The surface this nanobody covers on its target, a bacterial DUF4844 domain-containing protein, is built from two stretches of helix and adjoining loop. It is rich in acidic side chains, with some hydrophobic and aromatic ones among them.

Target sequence: MPTYAENLNAIKNAYPFAAWRASYHDGLEQYTQENCDAAQHIFDTLITDLIAGGEQASEKQKVALFQKAIEATNELPEDMIETGEREQLCELTNTITLACGLQPEKYSDGEGLASEWREW

Starting nanobody (VHH): QVQLQESGGGLVQAGGSLRLSCAASGYTFTIDRMGWYRQAPGKEREFVAAISRRGFANYADSVKGRFTISRDNAKNTVYLQMNSLKPEDTAVYYCAAFEWVGGELLKYWGQGTQVTVSS

A model of the two together, with the target as the first chain:
């Protein structure tokens, strides 16, 4: 059975950030290296923090880490997150929520934890 | 499926202006970015301008200050105002729309409209 840390780290294989970066070549200039790196760093930090807190951390402790991550995404450039990116980041957030032992449908009328604090 | 229809192309003298339109139809709810690309004979298709649903626009260096992209979300239509036209702007102009589906970027293209700038 994969460990808690292994399951969380495996989610990096589902990140959208490389595909965003590749789309810069189509003239989608919001996907600069800087912007994609900033977005990836936020979710890398969330995963690292969840691992460090451990599988047995309380719901309140885990939710606080998601709050920190989502509030950091609000500082990304205003032109970066539109409908497609919003859906991808909400799905990514829900995937991490499940992997850390929480149920996304419990939050924001079933939309998940990102919708608690996102301004995008 | 999303369909794109361009209009407004034509023949114009150098220094003149044209306004292109592109109407999107079909299932457009997930289309955030629309734009214009152009292809001159014997050349590869190149980026001209793009605009998000929220109105954020970007331009190729070669057209900055001369071209303006705008968008009417109620009509699902994007416009390209082309001023101070030069012979090197001669190309077929294609409307494009982009959406993310399952982690992949889908690209929709119109049939193109010819712009010819005479010297």
């Amino acid at each position: 059975m994969p460990t808690y840390a292994e399951n969380l780290n495996a989610i990096k294989n589902a990140y959208p950030f490389a595909a965003w970066r590749a789309s810069y070549h189509d003239g989608l200039e919001q996907y600069t290296q800087e912007n994609c790196d900033a977005a990836q760093h936020i979710f890398d930090t969330l995963i690292t923090d969840l691992i460090a807190g451990g599988e047995q951390a309380s719901e309140k402790q885990k939710v606080a880490l998601f709050q920190k991550a989502i509030e950091a995404t609000n500082e990304l450039p205003e032109d970066m997150i539109e409908t497609g990116e919003r859906e991808q980041l909400c799905e990514l957030t829900n995937t991490i929520t499940l992997a850390c032992g929480l149920q996304p449908e419990k939050y924001s009328d079933g939309e998940g934890l990102a919708s608690e604090w996102r301004e995008w | 499926q999303v369909q794109l229809q361009e209009s407004g192309g034509g023949l114009v003298q150098a220094g003149g202006s044209l306004r292109l339109s592109c109407a999107a139809s079909g299932y457009t709810f997930t289309i955030d970015r629309m734009g214009w690309y152009r292809q001159a004979p014997g050349k590869e298709r190149e980026f001209v301008a793009a605009i998000s649903r929220r109105g954020f626009a970007n331009y190729a260096d070669s057209v900055k200050g001369r071209f303006t992209i705008s968008r009417d979300n109620a009509k699902n239509t994007v416009y390209l105002q082309m001023n101070s036209l030069k012979p090197e702007d001669t190309a077929v102009y294609y409307c494009a729309a982009f959406e993310w589906v399952g982690g992949e970027l889908l690209k929709y293209w119109g049939q193109g409209t010819q712009v010819t700038v005479s010297s």

Every structure and binding effect here is inferred by computation, and none is measured. Numbering is sequential along each chain and follows no antibody scheme.

In the starting model, the binder's CDR1 and CDR2 gather around target Glu82, while CDR3 and part of the framework lie along the target from Ala19 to Tyr31. This design is the current lead until a variant beats it, and each mutation is made on the lead of the moment.

F98H is predicted to leave the nanobody a poorer binder than the current lead. Phe98 in CDR3 rests against target Leu28, and with histidine there the model finds no reliable binding arrangement. A polar ring is probably a worse partner for the leucine than a hydrocarbon side chain.

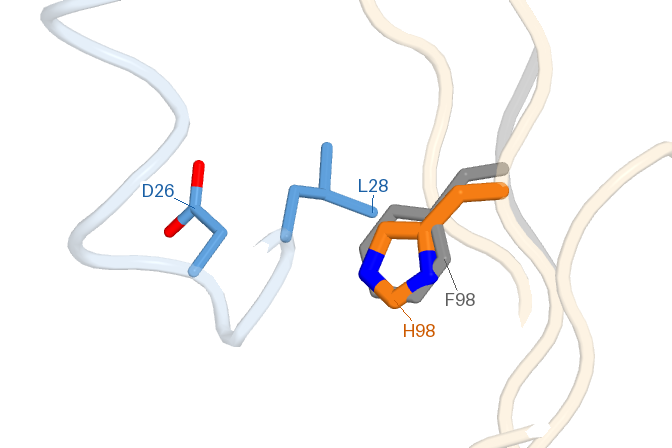
F98H beside target Asp26 and Leu28, with the old side chain in gray, the new one in orange and target residues in blue. These views use one predicted model apiece and draw its polar contacts as dashes; the text follows the consensus of the predictions, so the two can differ.

L105V makes the nanobody bind far worse in the model. Leu105 in CDR3 only grazes target Ser23, Asp26 and Leu28, yet the valine variant cannot be placed with confidence. Valine's shorter reach may matter, but such light contacts do not explain so large a loss.

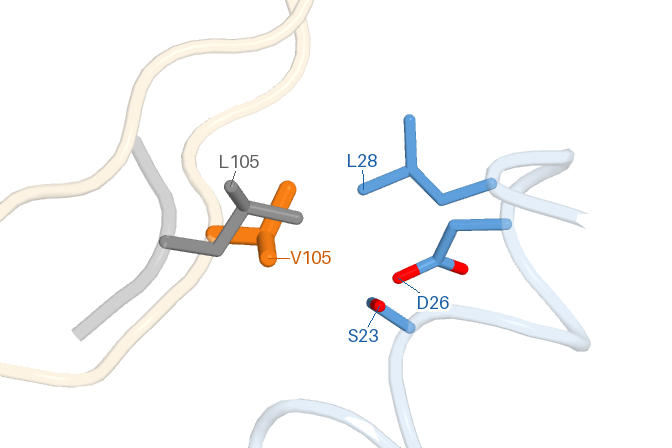
L105V with target Ser23, Asp26 and Leu28.

When R33G is modeled, the complex is strongly destabilized. Arg33 in CDR1 lies against target Leu28 and Gln30, hydrogen bonds to Gln30 and the Asp79 backbone, and forms a salt bridge with Glu82. Glycine has no side chain to do any of this and may also loosen the loop, which could be why no dependable pose emerges.

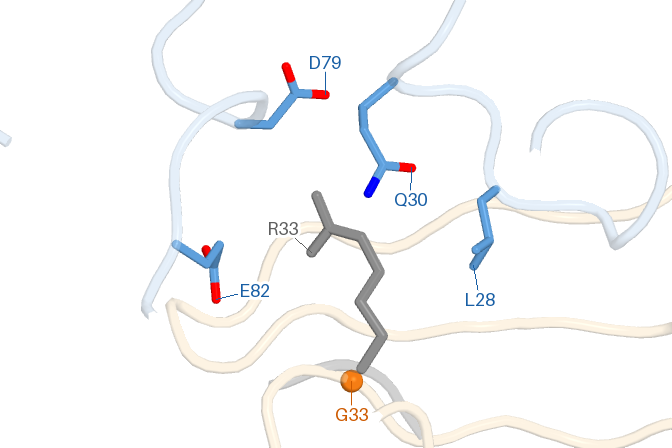
R33G laid onto the earlier design's pose, with target Leu28, Gln30, Asp79 and Glu82.

The L105F variant is compared with the current lead, and its predicted binding is judged far worse. Leucine's light touch on target Ser23, Asp26 and Leu28 again gives way to an uncertain complex. With both a smaller and a larger hydrophobic residue doing badly, this position seems to depend on leucine's shape.

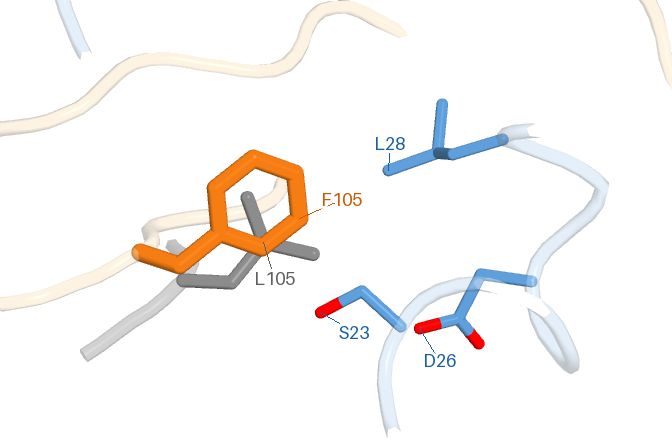
L105F laid onto the earlier design's pose, with target Ser23, Asp26 and Leu28.

Set against the current lead, R53K is about indistinguishable in computed binding, so arginine stays. This CDR2 residue hydrogen bonds to target Glu82 through its own backbone. Lysine keeps both that bond and the positive charge, which likely explains the tie.

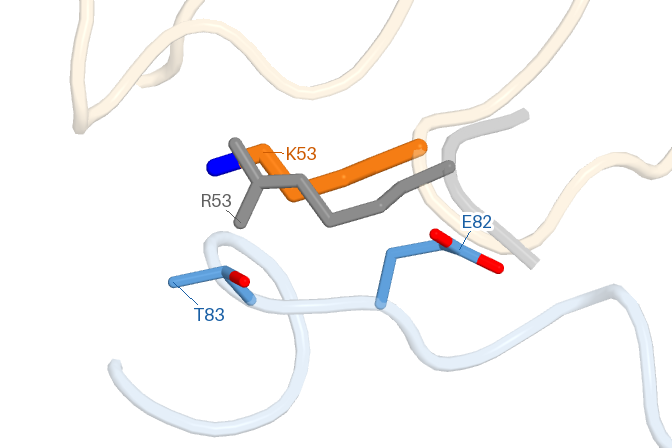
R53K with target Glu82 and Thr83.

If S52Y is tested, it is expected to come out far behind the current lead. Ser52 in CDR2 sits against target Glu82 and hydrogen bonds to it, whereas the tyrosine variant has no trustworthy pose. Tyrosine also carries a hydroxyl, but on a ring that probably cannot fit where serine does.

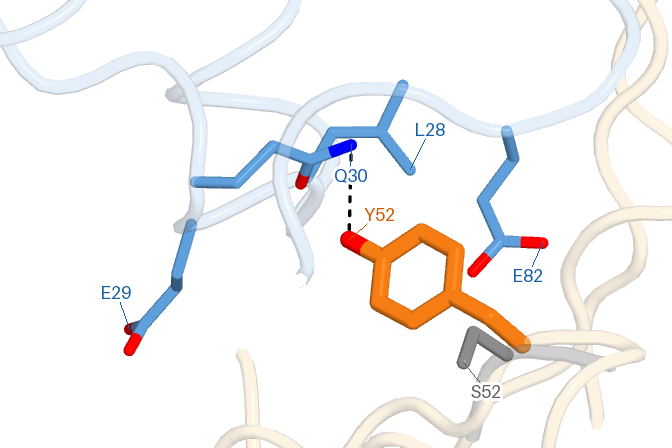
S52Y with target Leu28, Glu29, Gln30 and Glu82.

L106V is predicted to make the nanobody a better binder, and this variant becomes the current lead. Neither leucine nor valine at this CDR3 position keeps a lasting contact with the target, so the interface offers no explanation. One possibility is that valine, which favors extended backbones, helps hold the loop in shape.

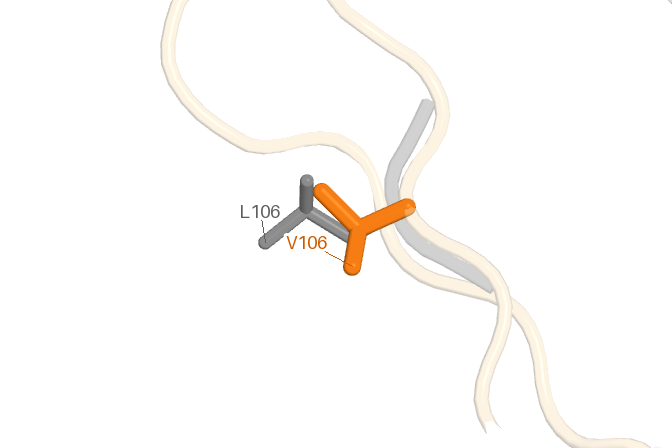
L106V, with no target residue close enough to be drawn.

With R54M, the modeled nanobody binds about as well as before, and the mutation is not kept. Arg54 in CDR2 hydrogen bonds to the backbone of target Glu78. Methionine gives that up and leans on Asp79, while preserving the packing and the bond from its own backbone to Glu82. The exchange appears roughly even, suggesting that the charge here is dispensable.

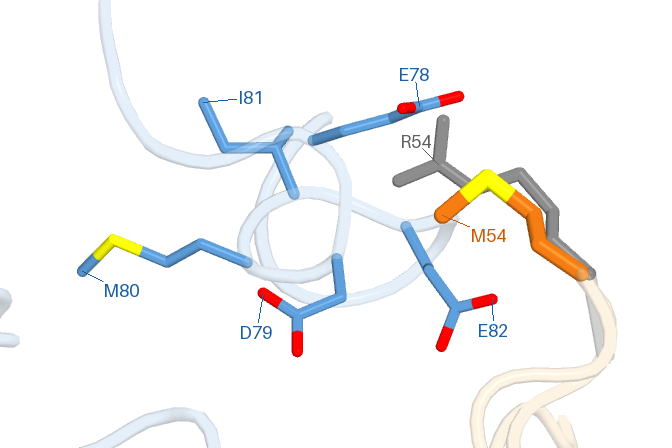
R54M with target Glu78, Asp79, Met80, Ile81 and Glu82.

Modeling R53F destabilizes the complex. Binder Arg53 only brushes target Glu82 in the current lead, while phenylalanine bonds to it through the binder backbone. Binder Arg33 and Ser52 also gain packing on Glu82, and Arg33 a salt bridge to Glu85. However, Arg33 loses its hydrogen bond to target Gln30, and binder Trp100 loses its hold on Tyr31. Those losses, or the removal of a positive charge near an acidic surface, may outweigh the gains.

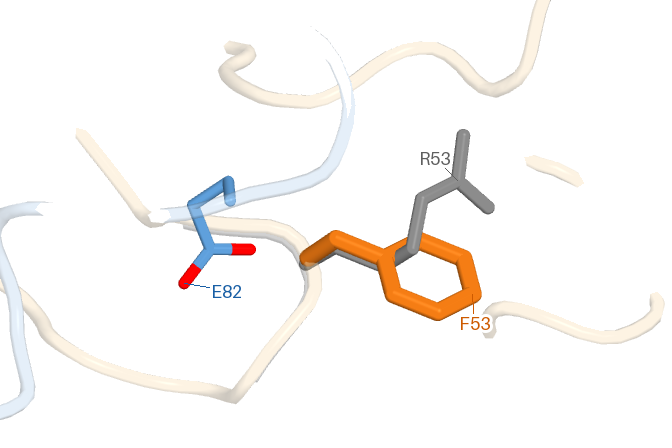
R53F with target Glu82.

Weighed against the current lead, Y59F is judged worse in predicted binding. Either ring at this CDR2 position makes only glancing contact with target Glu29, but the variant loses the hydrogen bond from binder Arg33 to target Gln30. The tyrosine hydroxyl may therefore support the interface indirectly.

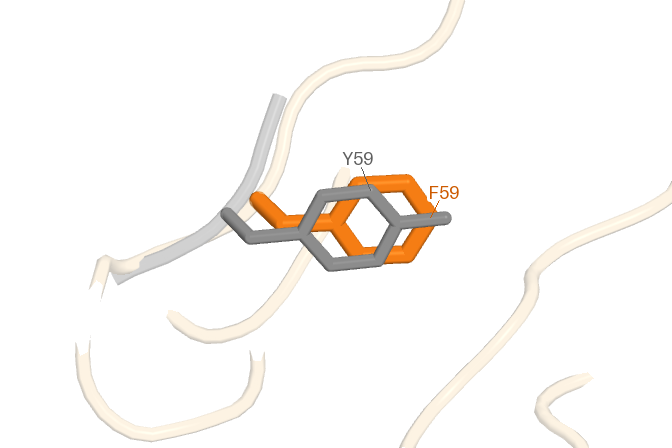
Y59F, with no target residue near enough to be drawn.

R33Y proves far superior to the current lead in computed binding and is carried forward with L106V. Like arginine, tyrosine lies against target Leu28 and hydrogen bonds to Gln30. It gives up the Glu82 salt bridge and the bond to the Asp79 backbone, but packs against Glu82 and Glu85 and hydrogen bonds to Tyr31 and Glu85.

Its neighbors adjust too. Binder Trp100 shifts its packing and hydrogen bond from target Tyr31 to Glu85, binder Ser52 settles against Glu82, and binder Asp32 loses a hydrogen bond to Thr83. A rigid ring with a polar tip plausibly suits this spot because it fills the space between the two target stretches while bonding to both.

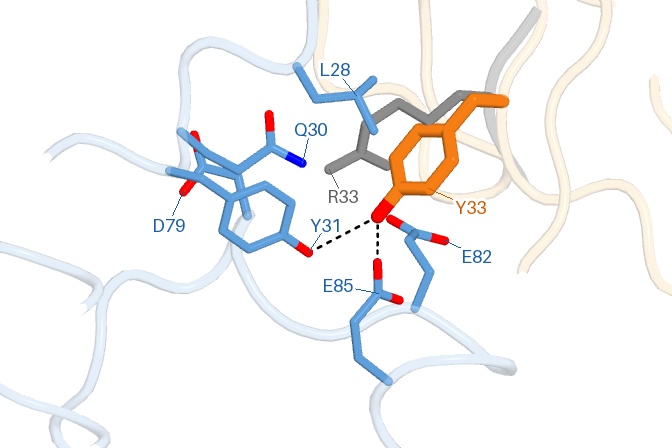
R33Y with target Leu28, Gln30, Tyr31, Asp79, Glu82 and Glu85.

W100K is expected to fall far behind the current lead. Trp100 in CDR3 spreads across target Ala19, Trp20, Ser23, Gly84, Glu85 and Gln88, and hydrogen bonds to Glu85. Lysine reaches only Glu85, forming a salt bridge, while binder Tyr33 loses its bond to Gln30 and its packing on Glu85. A charge pair apparently cannot replace the broad face of the indole.

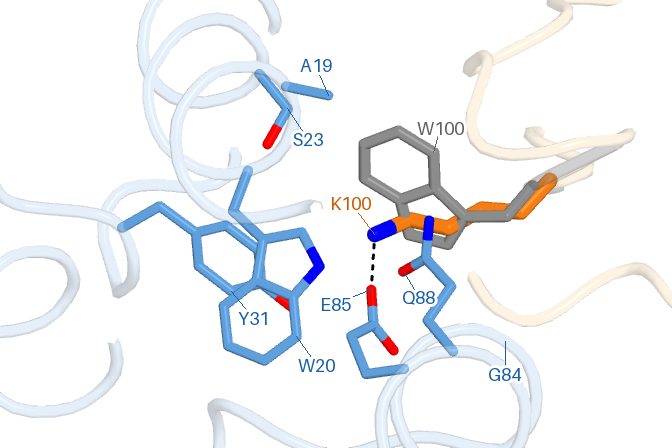
W100K with target Ala19, Trp20, Ser23, Tyr31, Gly84, Glu85 and Gln88.

F98L is predicted to give a better binder, and it joins R33Y and L106V in the current lead. Binder Phe98 by now rests on target Asp26, whereas leucine only skims Asp26 and Leu28. Elsewhere, binder Leu105 gains packing on target Ser23 and binder Arg54 on Glu78, although binder Arg53 comes near the like charge of target Arg86. A smaller side chain that remains nonpolar, unlike histidine, may let the surrounding residues seat better.

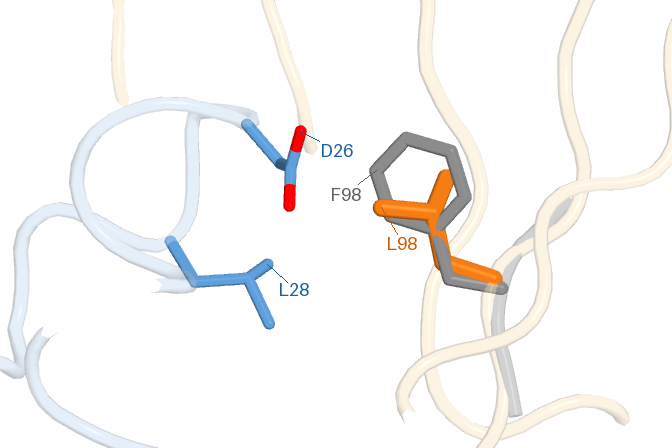
F98L with target Asp26 and Leu28.

The reversion Y33R makes the nanobody bind worse in the model, so tyrosine stays. Arginine keeps the packing on target Leu28 and Glu82 and the hydrogen bond to Tyr31, and it forms a salt bridge with Glu85, but it no longer bonds to Gln30. Binder Arg54 also loses packing on Glu78, and binder Asn58 loses its contacts with Gly27 and Glu29. Fit again seems to count for more than charge at this position.

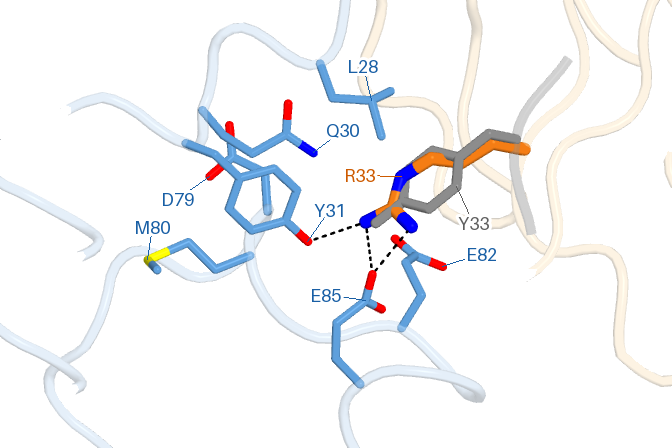
Y33R with target Leu28, Gln30, Tyr31, Asp79, Met80, Glu82 and Glu85.

When Y59H is modeled, the complex is essentially unaffected, and the current lead stands. Histidine, like tyrosine, hardly reaches target Glu29, and binder Leu105 loses its packing on Ser23 at no evident cost. Since histidine is tolerated where phenylalanine is not, a polar group on the ring may matter, though the two are tried on different leads.

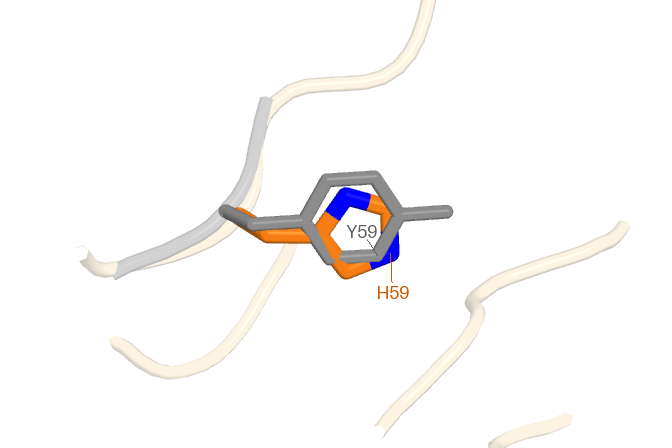
Y59H, with no target residue close enough to be drawn.

S52H is expected to come out far behind the current lead. In place of serine's snug hydrogen bond to target Glu82, the model offers no convincing complex. Together with the tyrosine result, this suggests that there is too little room for a ring, even one able to hydrogen bond.

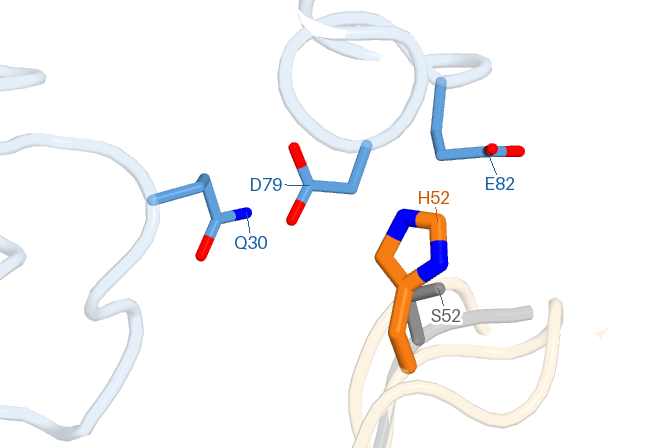
S52H with target Gln30, Asp79 and Glu82.

The best design of the series carries R33Y, F98L and L106V. It is predicted to bind far better than the start, and its interface is modeled with confidence.

Final sequence: QVQLQESGGGLVQAGGSLRLSCAASGYTFTIDYMGWYRQAPGKEREFVAAISRRGFANYADSVKGRFTISRDNAKNTVYLQMNSLKPEDTAVYYCAALEWVGGELVKYWGQGTQVTVSS

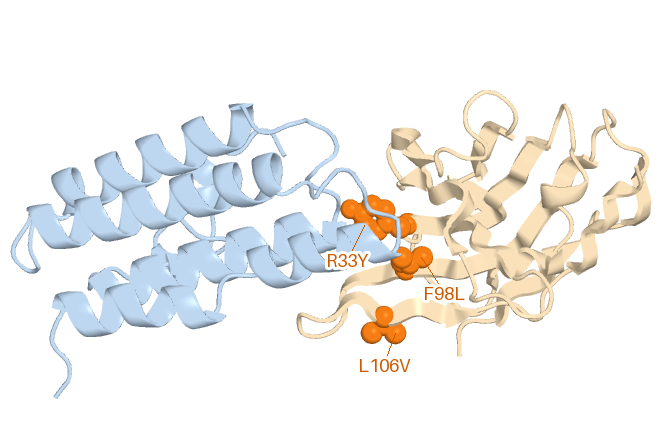
The whole final complex, with the target in pale blue, the binder in pale orange and the side chains that differ from the start as orange spheres.

For this target, the predictions favor a binder that spans both stretches of the site with aromatic side chains able to hydrogen bond. Binder Tyr33 links target Leu28, Gln30 and Tyr31 to Glu82 and Glu85, while binder Trp100 covers the neighboring helices. They also favor a small serine at binder position 52 against target Glu82, leucine at 105 against Ser23, Asp26 and Leu28, a nonpolar leucine at 98, and valine at 106 away from the interface. There is more latitude in the rest of CDR2, where lysine at 53, methionine at 54 and histidine at 59 each make little predicted difference.

The changes the predictions disfavor in the binder are rings at 52, glycine at 33, valine or phenylalanine at 105, histidine at 98, and phenylalanine at 53 or 59. Acidic as the target surface is, they also argue against trading the aromatic residues at 33 and 100 for positive charges, since the modeled salt bridges form and predicted binding still gets worse.